Engineer: An arginine juts from a loop beside the leucines and valines of this site, on a transcription factor from an unclassified Nitrosopumilus. The binder is an antibody Fv with heavy (HC) and light (LC) chains, each numbered sequentially.

The target sequence: MQTSLTCKVQLLLDIPKKEAQAVRQALEPDNVDFPEGMSLQIAESDPGLALCFEGGRMLQLASTVDEVLGHIQAALGAIR

The starting design: VH: EVQLVESGGGLVKPGGSLKLSCAASGFTFSDYVMSWVRQSPEKRLEWVAEVDEEGDEKYYPDTLTGRFTISRDNAKNTLYLEMTSLRSEDTAMYYCASDKRGLDYWGQGTLVTVSA VL: DIVMTQSPSSLAVSVGEKVTMSCRSSQSHNPYIKIIISAAWFQQKPGQSPKMLIYWTDNRASGVPDRFTGSGSGTDFTLTISSVQAEDLAVYYCKQEYKGITFGGGTKLEIK

Modelled complex:
Amino acid sequence: MQTSLTCKVQLLLDIPKKEAQAVRQALEPDNVDFPEGMSLQIAESDPGLALCFEGGRMLQLASTVDEVLGHIQAALGAIR
Amino acid sequence: EVQLVESGGGLVKPGGSLKLSCAASGFTFSDYVMSWVRQSPEKRLEWVAEVDEEGDEKYYPDTLTGRFTISRDNAKNTLYLEMTSLRSEDTAMYYCASDKRGLDYWGQGTLVTVSA
Amino acid sequence: DIVMTQSPSSLAVSVGEKVTMSCRSSQSHNPYIKIIISAAWFQQKPGQSPKMLIYWTDNRASGVPDRFTGSGSGTDFTLTISSVQAEDLAVYYCKQEYKGITFGGGTKLEIK
Repeated sequence: MQTSLTCKVQLLLDIPKKEAQAVRQALEPDNVDFPEGMSLQIAESDPGLALCFEGGRMLQLASTVDEVLGHIQAALGAIR
Repeated sequence: EVQLVESGGGLVKPGGSLKLSCAASGFTFSDYVMSWVRQSPEKRLEWVAEVDEEGDEKYYPDTLTGRFTISRDNAKNTLYLEMTSLRSEDTAMYYCASDKRGLDYWGQGTLVTVSA
Repeated sequence: DIVMTQSPSSLAVSVGEKVTMSCRSSQSHNPYIKIIISAAWFQQKPGQSPKMLIYWTDNRASGVPDRFTGSGSGTDFTLTISSVQAEDLAVYYCKQEYKGITFGGGTKLEIK
């Protein structure tokens, strides 16, 4: 099994399970526009989520991460 | 075998212009993001430009915006860098590089010298 | 802008010795969300162009010997050469690409 990271940027969200479910739903493909060639992998981490951004170009990577952070903030705001 | 061959470097006076070319072979050129990276006489590496696979989206560091233009011709498998208003600090070896995992392949470089 | 700071700037070792060099990025961390960027390492032998050794922090590029190991977390990254060979004489650069591409200043490795 590969022990290496495969993504360019990883977000580790230290959040409870209920908040993690809300974030996962907010990040469904229909809710986020990813540029061609870029993808987001969402995995559970204890306690929370690990978001792995793969592919993409320099500007799109940073701007896509910023867009995803906006979605996360909106999702967490809705359940608080 | 991947090959990237830069050309068009030379001696130019301050304020002058140059257009660099990079001929690509051994891979499907239109599938790769392409970049220019330069190396100063002090051996510092600096990214100078990036262009997406189609040639539509172009990116530059703020310090170079307005003076350098990257472009590509996918029918000719060629990457370009047009440099204007050249300054002595632009003296460097200019490398063309392809990007899949982060500047995977580099050419041999072409030397640009800006001197009065 | 993200600054990549390498240390040491140079070092000299004998064949067979272990070498560790480091790179640190200047990116700030969000206390609730950790942003882990990846780093790459490049080797430039005298008279040659840079060659990728390590991508995404700890993945060796094709053909890179096992003695080269990348590691890191958060803003701190290391390149380790477990048993230096004569052909490892080079300058080593780290790189990041999260907020634009920036390189470290390089670590020059000399063989005694």

Analyst: That arginine is target R57, which the HC meets. LC CDR-L1 pairs with the target strand from K8 to L12, and CDR-L3 reaches the helix bearing A62 and V65. Every structure and effect here comes from a computed model of the interface, with nothing measured.

Engineer: Does LC I36N make this binder stickier to the target?

Analyst: No, it is predicted to be less sticky. Asparagine keeps the backbone hydrogen bond to target Q10 and adds another bond there, but loses isoleucine's contact with target L12. That nonpolar cover seems worth more than the polar gain.

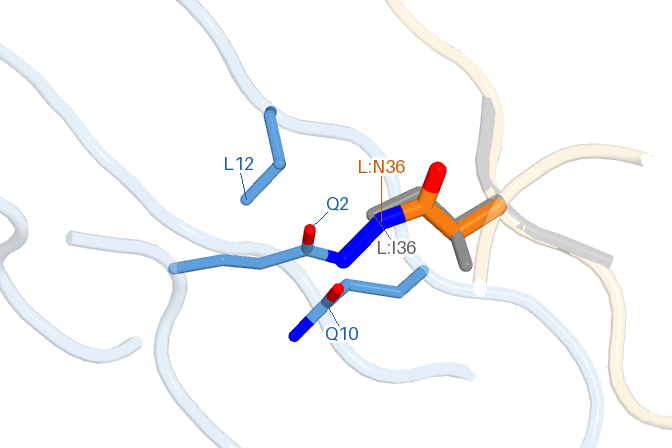
LC I36N near target Q10 and L12, with the old side chain gray, the new one orange and target residues blue. The close-ups each come from a single predicted structure, whose polar contacts are dashed; the text follows the consensus of the predictions, so the two can differ.

Engineer: Consider LC S38L. Does it raise, lower or preserve binding?

Analyst: It raises predicted binding, giving a new incumbent. Serine hydrogen-bonds to the backbone of target K8; leucine gives up that bonding and lies across target T6, C7 and K8. LC Y32 and K34 also gain contacts, while LC W56 leaves target K8. Broader packing plausibly outweighs the lost bonds.

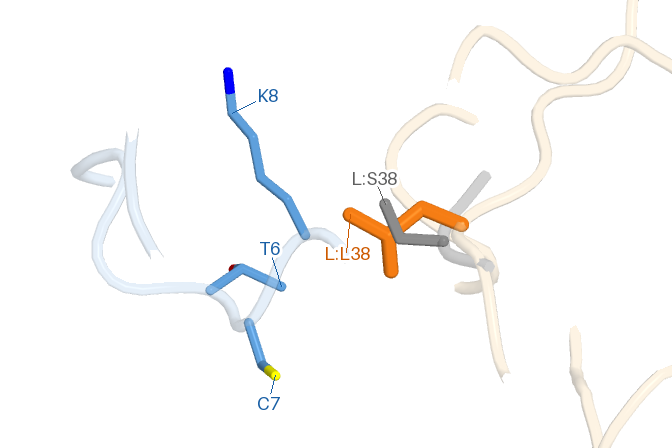
LC S38L beside target T6, C7 and K8.

Engineer: Suppose HC E53D and LC Y98F are introduced together. What happens to binding?

Analyst: Probably little change, so neither is kept. HC E53 starts out salt-bridged to target R57, but has no stable contact in this incumbent, nor does aspartate. Phenylalanine retains target V9, A62 and V65 and adds L61, without a net benefit for the pair.

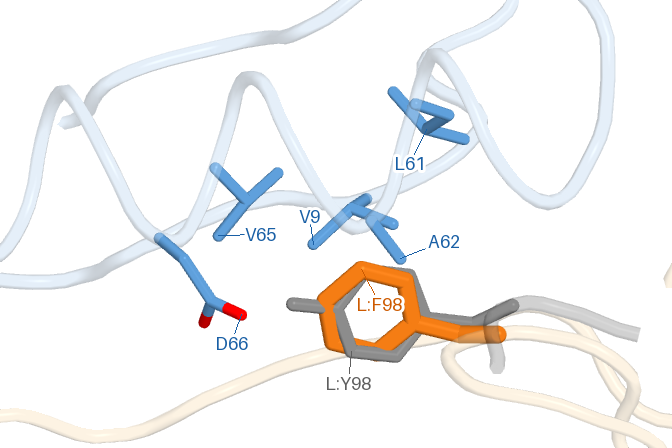
LC Y98F among target V9, L61, A62 and V65.

Engineer: Does LC Y55T reduce affinity for the target?

Analyst: No, predicted affinity stays about as it is, and the incumbent stands. Neither residue at this framework position holds on to the target, which probably explains the indifference.

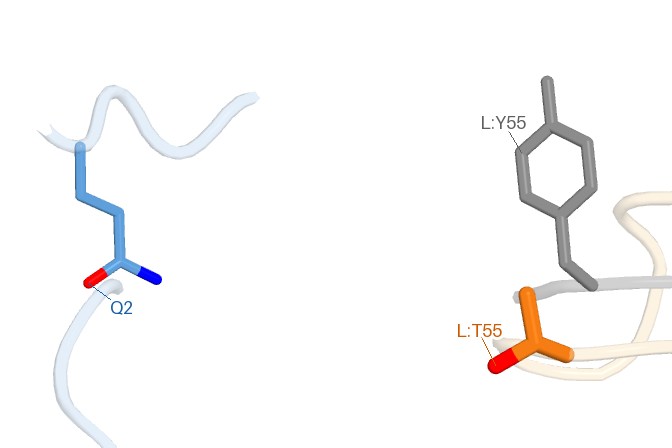
LC Y55T with target Q2.

Engineer: Could LC I37Y weaken the interaction?

Analyst: Yes, it likely weakens it greatly. Isoleucine only grazes target K8, and tyrosine makes no lasting contact, so the contacts hardly explain the drop. A bulky ring might disturb the shape of CDR-L1.

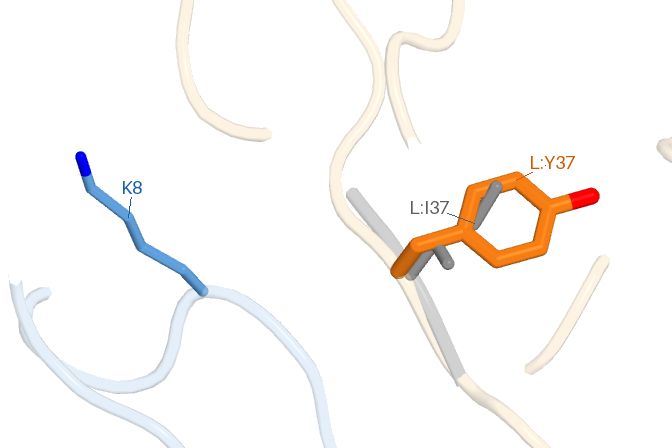
LC I37Y near target K8.

Engineer: What is your best estimate for HC E53D with LC K99R: do they strengthen, weaken or preserve binding?

Analyst: They preserve it, by this estimate, and are left behind. Arginine, like lysine, rests against target A62 and forms a salt bridge with target D66, so either positive side chain appears to serve. HC position 53 stays unengaged.

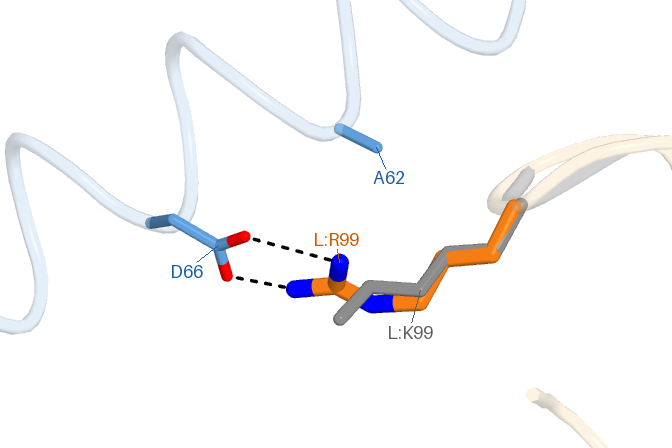
LC K99R beside target A62 and D66.

Engineer: Do LC Y32G and LC Y98F together make the binder stickier?

Analyst: Yes, stickier in the prediction, and both enter the incumbent. Glycine sheds tyrosine's contacts with target I15 and L76 but keeps the backbone bond to target D14. Phenylalanine, lacking a hydroxyl, again adds target L61 to its nonpolar neighbors. Its earlier pairing was neutral, hinting that glycine matters, but neither mutation is tested alone.

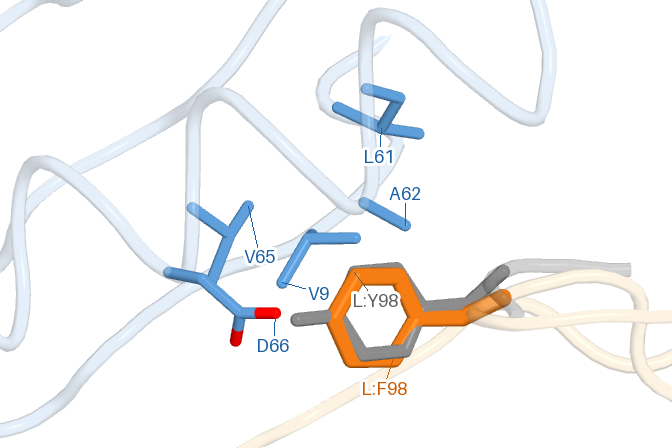
LC Y98F with target V9, L61, A62 and V65.

Engineer: Consider LC I33M with LC G100L. Is binding raised, lowered or preserved?

Analyst: Lowered sharply, in the model. Methionine keeps target L13 and L69 but loses L11. Leucine brushes target L59 where glycine brushed M58, and LC I101 loses target M58, though HC V33 gains target R57. Either mutation could be spoiling a close fit.

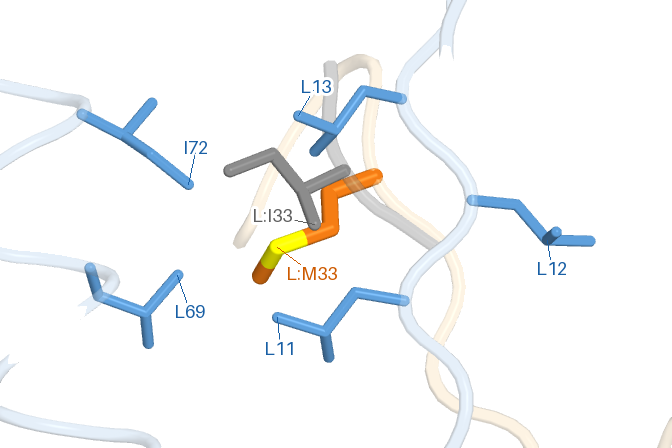
LC I33M among target L11, L13 and L69.

Engineer: Suppose LC I33W goes in alone. What happens?

Analyst: Binding would probably weaken a great deal. Tryptophan keeps target L13 and L69 and reaches Q73, but it too misses L11; HC V33 again meets target R57. This hollow between strand and helix seems to suit a compact, branched side chain.

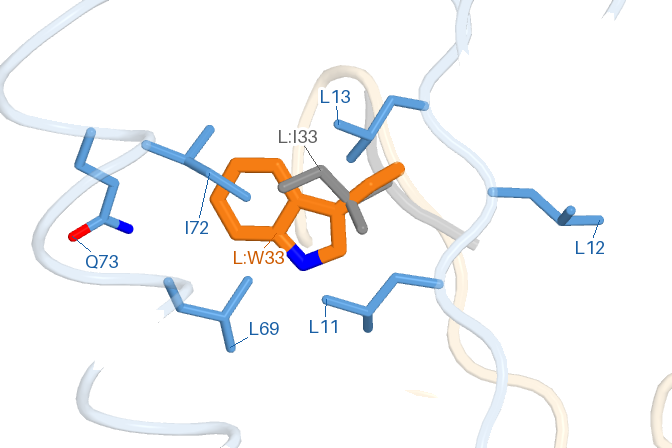
LC I33W with target L11, L13, L69 and Q73.

Engineer: Do LC I36S and LC I101V reduce affinity?

Analyst: Yes, they reduce predicted affinity. Serine keeps the backbone bond to target Q10 but loses the packing against Q10 and L12, while valine falls short of target M58. Both remove nonpolar contact, so the blame can't be divided.

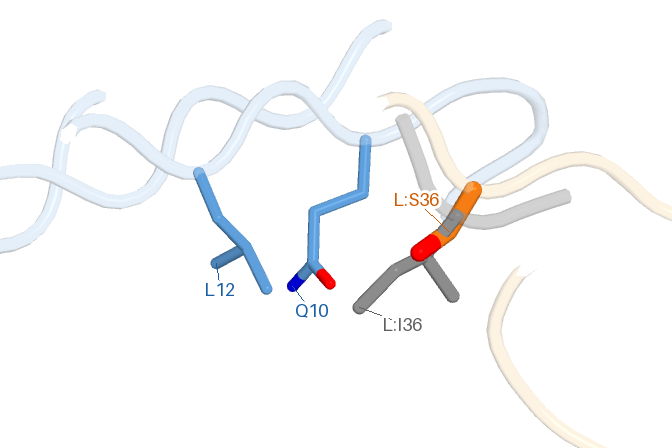
LC I36S near target Q10 and L12.

Engineer: Could LC I37V weaken the interaction?

Analyst: Unlikely; it should stay similar, and the incumbent keeps isoleucine. Valine skims target K8 just as isoleucine does. Given the tyrosine result, a modest branched residue seems to be what fits here.

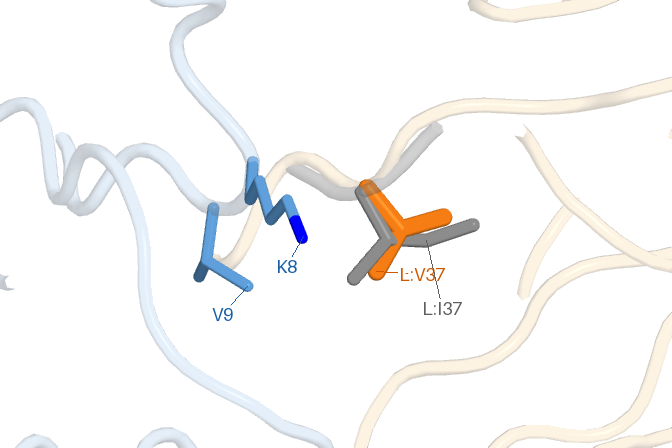
LC I37V beside target K8 and V9.

Engineer: Can you estimate whether LC I35W with LC I101T strengthens, weakens or preserves binding?

Analyst: The pair weakens it severely, by this estimate. Tryptophan still touches target L11, though its bulk may strain the strand pairing. Threonine loses isoleucine's hold on target M58. Either could contribute.

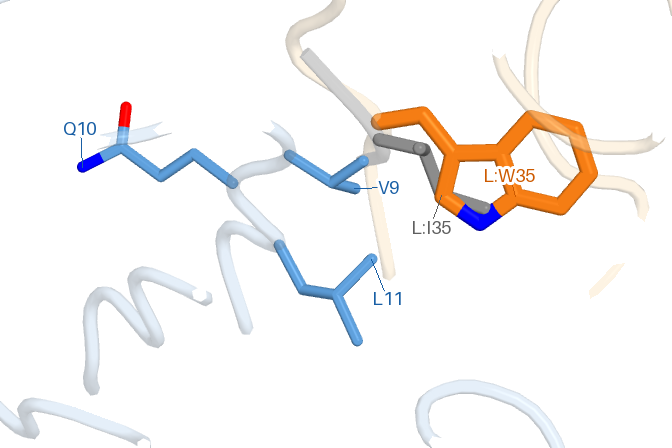
LC I35W with target V9, Q10 and L11.

Engineer: Does HC Y59M make the binder stickier?

Analyst: Yes, it is predicted to be stickier, and it joins the incumbent. In CDR-H2, tyrosine lies against target L59 alone, whereas methionine reaches both M58 and L59. A flexible nonpolar chain plausibly follows this end of the helix better than a rigid ring.

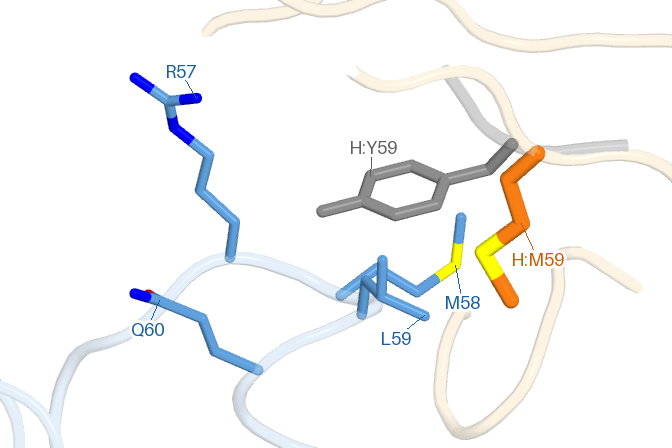
HC Y59M beside target M58 and L59.

Engineer: Consider LC G32E. Does it raise, lower or preserve binding?

Analyst: It preserves predicted binding, so glycine stays. The backbone bond to target D14 remains. Glutamate touches target I15 and salt-bridges to R80, but sits near the like charge of E19, so the effects may cancel. LC K34 gains target L12 and LC I33 loses target L11, suggesting that losing L11 can't wholly explain the earlier drops at LC 33.

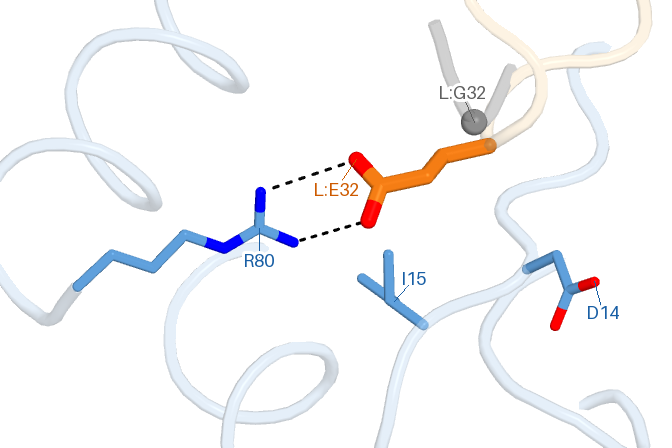
LC G32E with target D14, I15 and R80.

Engineer: Suppose LC W56Q is introduced. What happens to binding?

Analyst: Probably very little, and the incumbent is unchanged. This CDR-L2 tryptophan touches target T6 and K8 in the starting design, but by now it has no persistent contact, and glutamine finds none either.

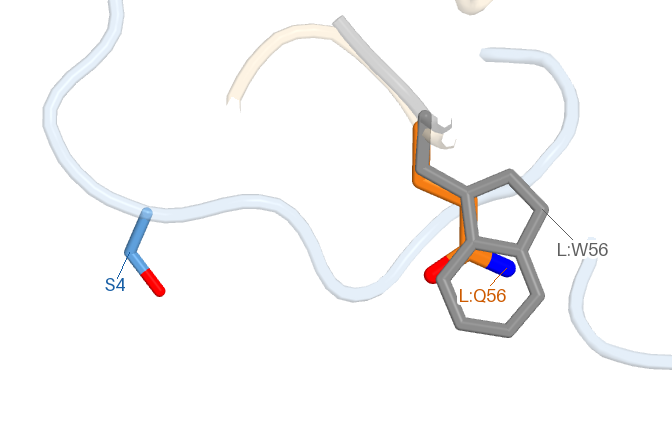
LC W56Q near target S4.

Engineer: Does LC I35Q reduce affinity?

Analyst: Yes, the predicted reduction is large. Glutamine still meets target L11, but HC M59 loses target M58, LC I36 its packing against target Q10, and LC K99 target A62. A polar amide on this nonpolar surface may unsettle the wider interface.

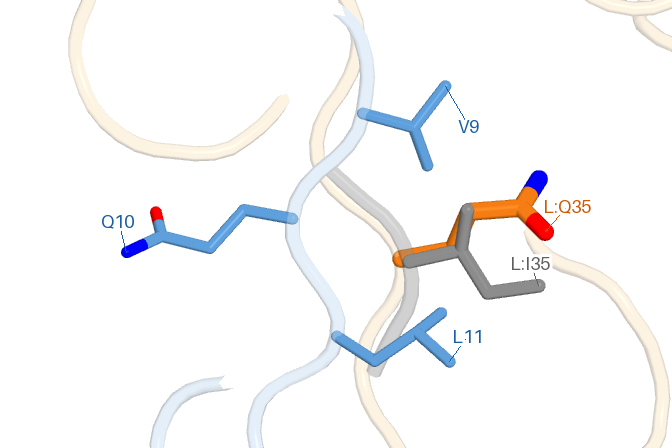
LC I35Q with target V9, Q10 and L11.

Engineer: Could HC M59F with LC I35M weaken the interaction?

Analyst: Yes, they likely weaken it greatly. Phenylalanine at HC 59 loses target M58 and L59. Methionine at LC 35 keeps target L11 and adds V9, yet may fit less well than isoleucine. The HC loss is more visible, but the pairing leaves the cause open.

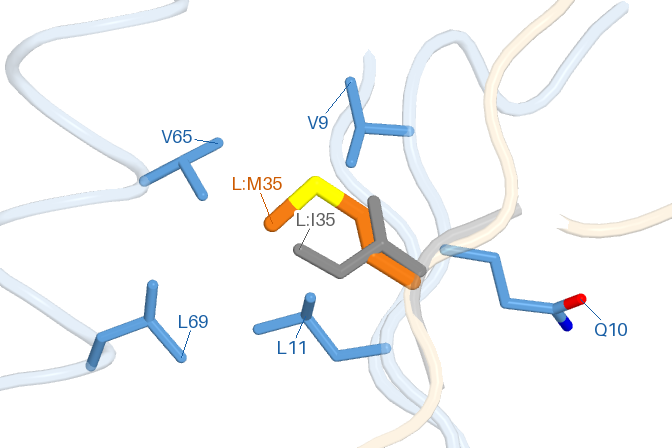
LC I35M near target V9 and L11.

Engineer: And your best estimate for LC K99W with LC G100S: stronger, weaker or preserved?

Analyst: Much weaker, by this estimate. Tryptophan stays against target A62 but cannot form the salt bridge to target D66. Serine, like glycine, just brushes target M58, and LC G32 loses its backbone bond to target D14. The missing charge is a plausible cause, though replacing glycine could also distort CDR-L3.

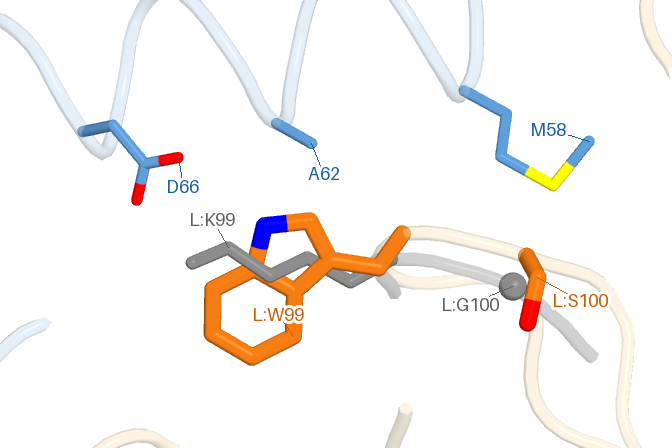
LC K99W and LC G100S with target M58, A62 and D66.

Engineer: Which design comes out best overall?

Analyst: The incumbent carrying HC Y59M and LC Y32G, S38L and Y98F. Its modelled interface is confident, and its predicted binding is far better than the starting design's.

The final design: VH: EVQLVESGGGLVKPGGSLKLSCAASGFTFSDYVMSWVRQSPEKRLEWVAEVDEEGDEKMYPDTLTGRFTISRDNAKNTLYLEMTSLRSEDTAMYYCASDKRGLDYWGQGTLVTVSA VL: DIVMTQSPSSLAVSVGEKVTMSCRSSQSHNPGIKIIILAAWFQQKPGQSPKMLIYWTDNRASGVPDRFTGSGSGTDFTLTISSVQAEDLAVYYCKQEFKGITFGGGTKLEIK

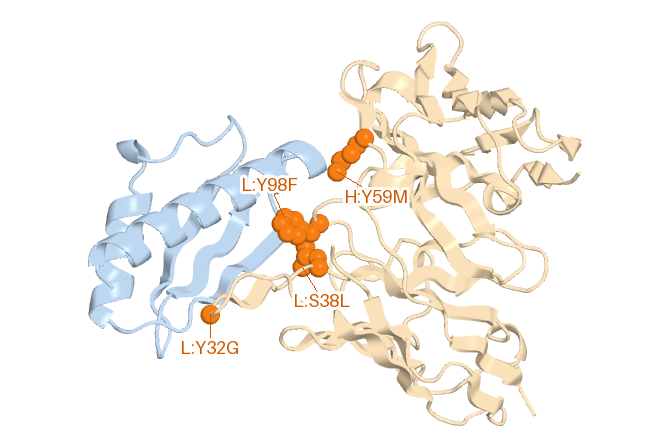
The whole final complex, with the target pale blue, the binder pale orange and side chains that differ from the start as orange spheres.

Engineer: What does this target want from a binder?

Analyst: The predictions favor a CDR-L1 whose backbone pairs with target Q10, L12 and D14, through LC 36, 34 and 32. They favor branched nonpolar side chains along it: LC I33 against target L11, L13 and L69, LC I35 against L11, LC I36 against Q10 and L12, and LC L38 against K8.

On the helix, they favor methionine at HC 59 and isoleucine at LC 101 around target M58, an aromatic ring at LC 98 against target V9, L61 and V65, and a positive charge at LC 99 facing target D66. HC D52 and E53 form salt bridges with target R57 in the final model, though the E53 bridge comes and goes.

The predictions argue against bulky rings at LC 33 or 37 and polar replacements at LC 35 or 36. With less certainty, since those mutations come in pairs, they also discourage a ring at LC 35, shortening LC I101, replacing LC G100 and removing the charge at LC 99.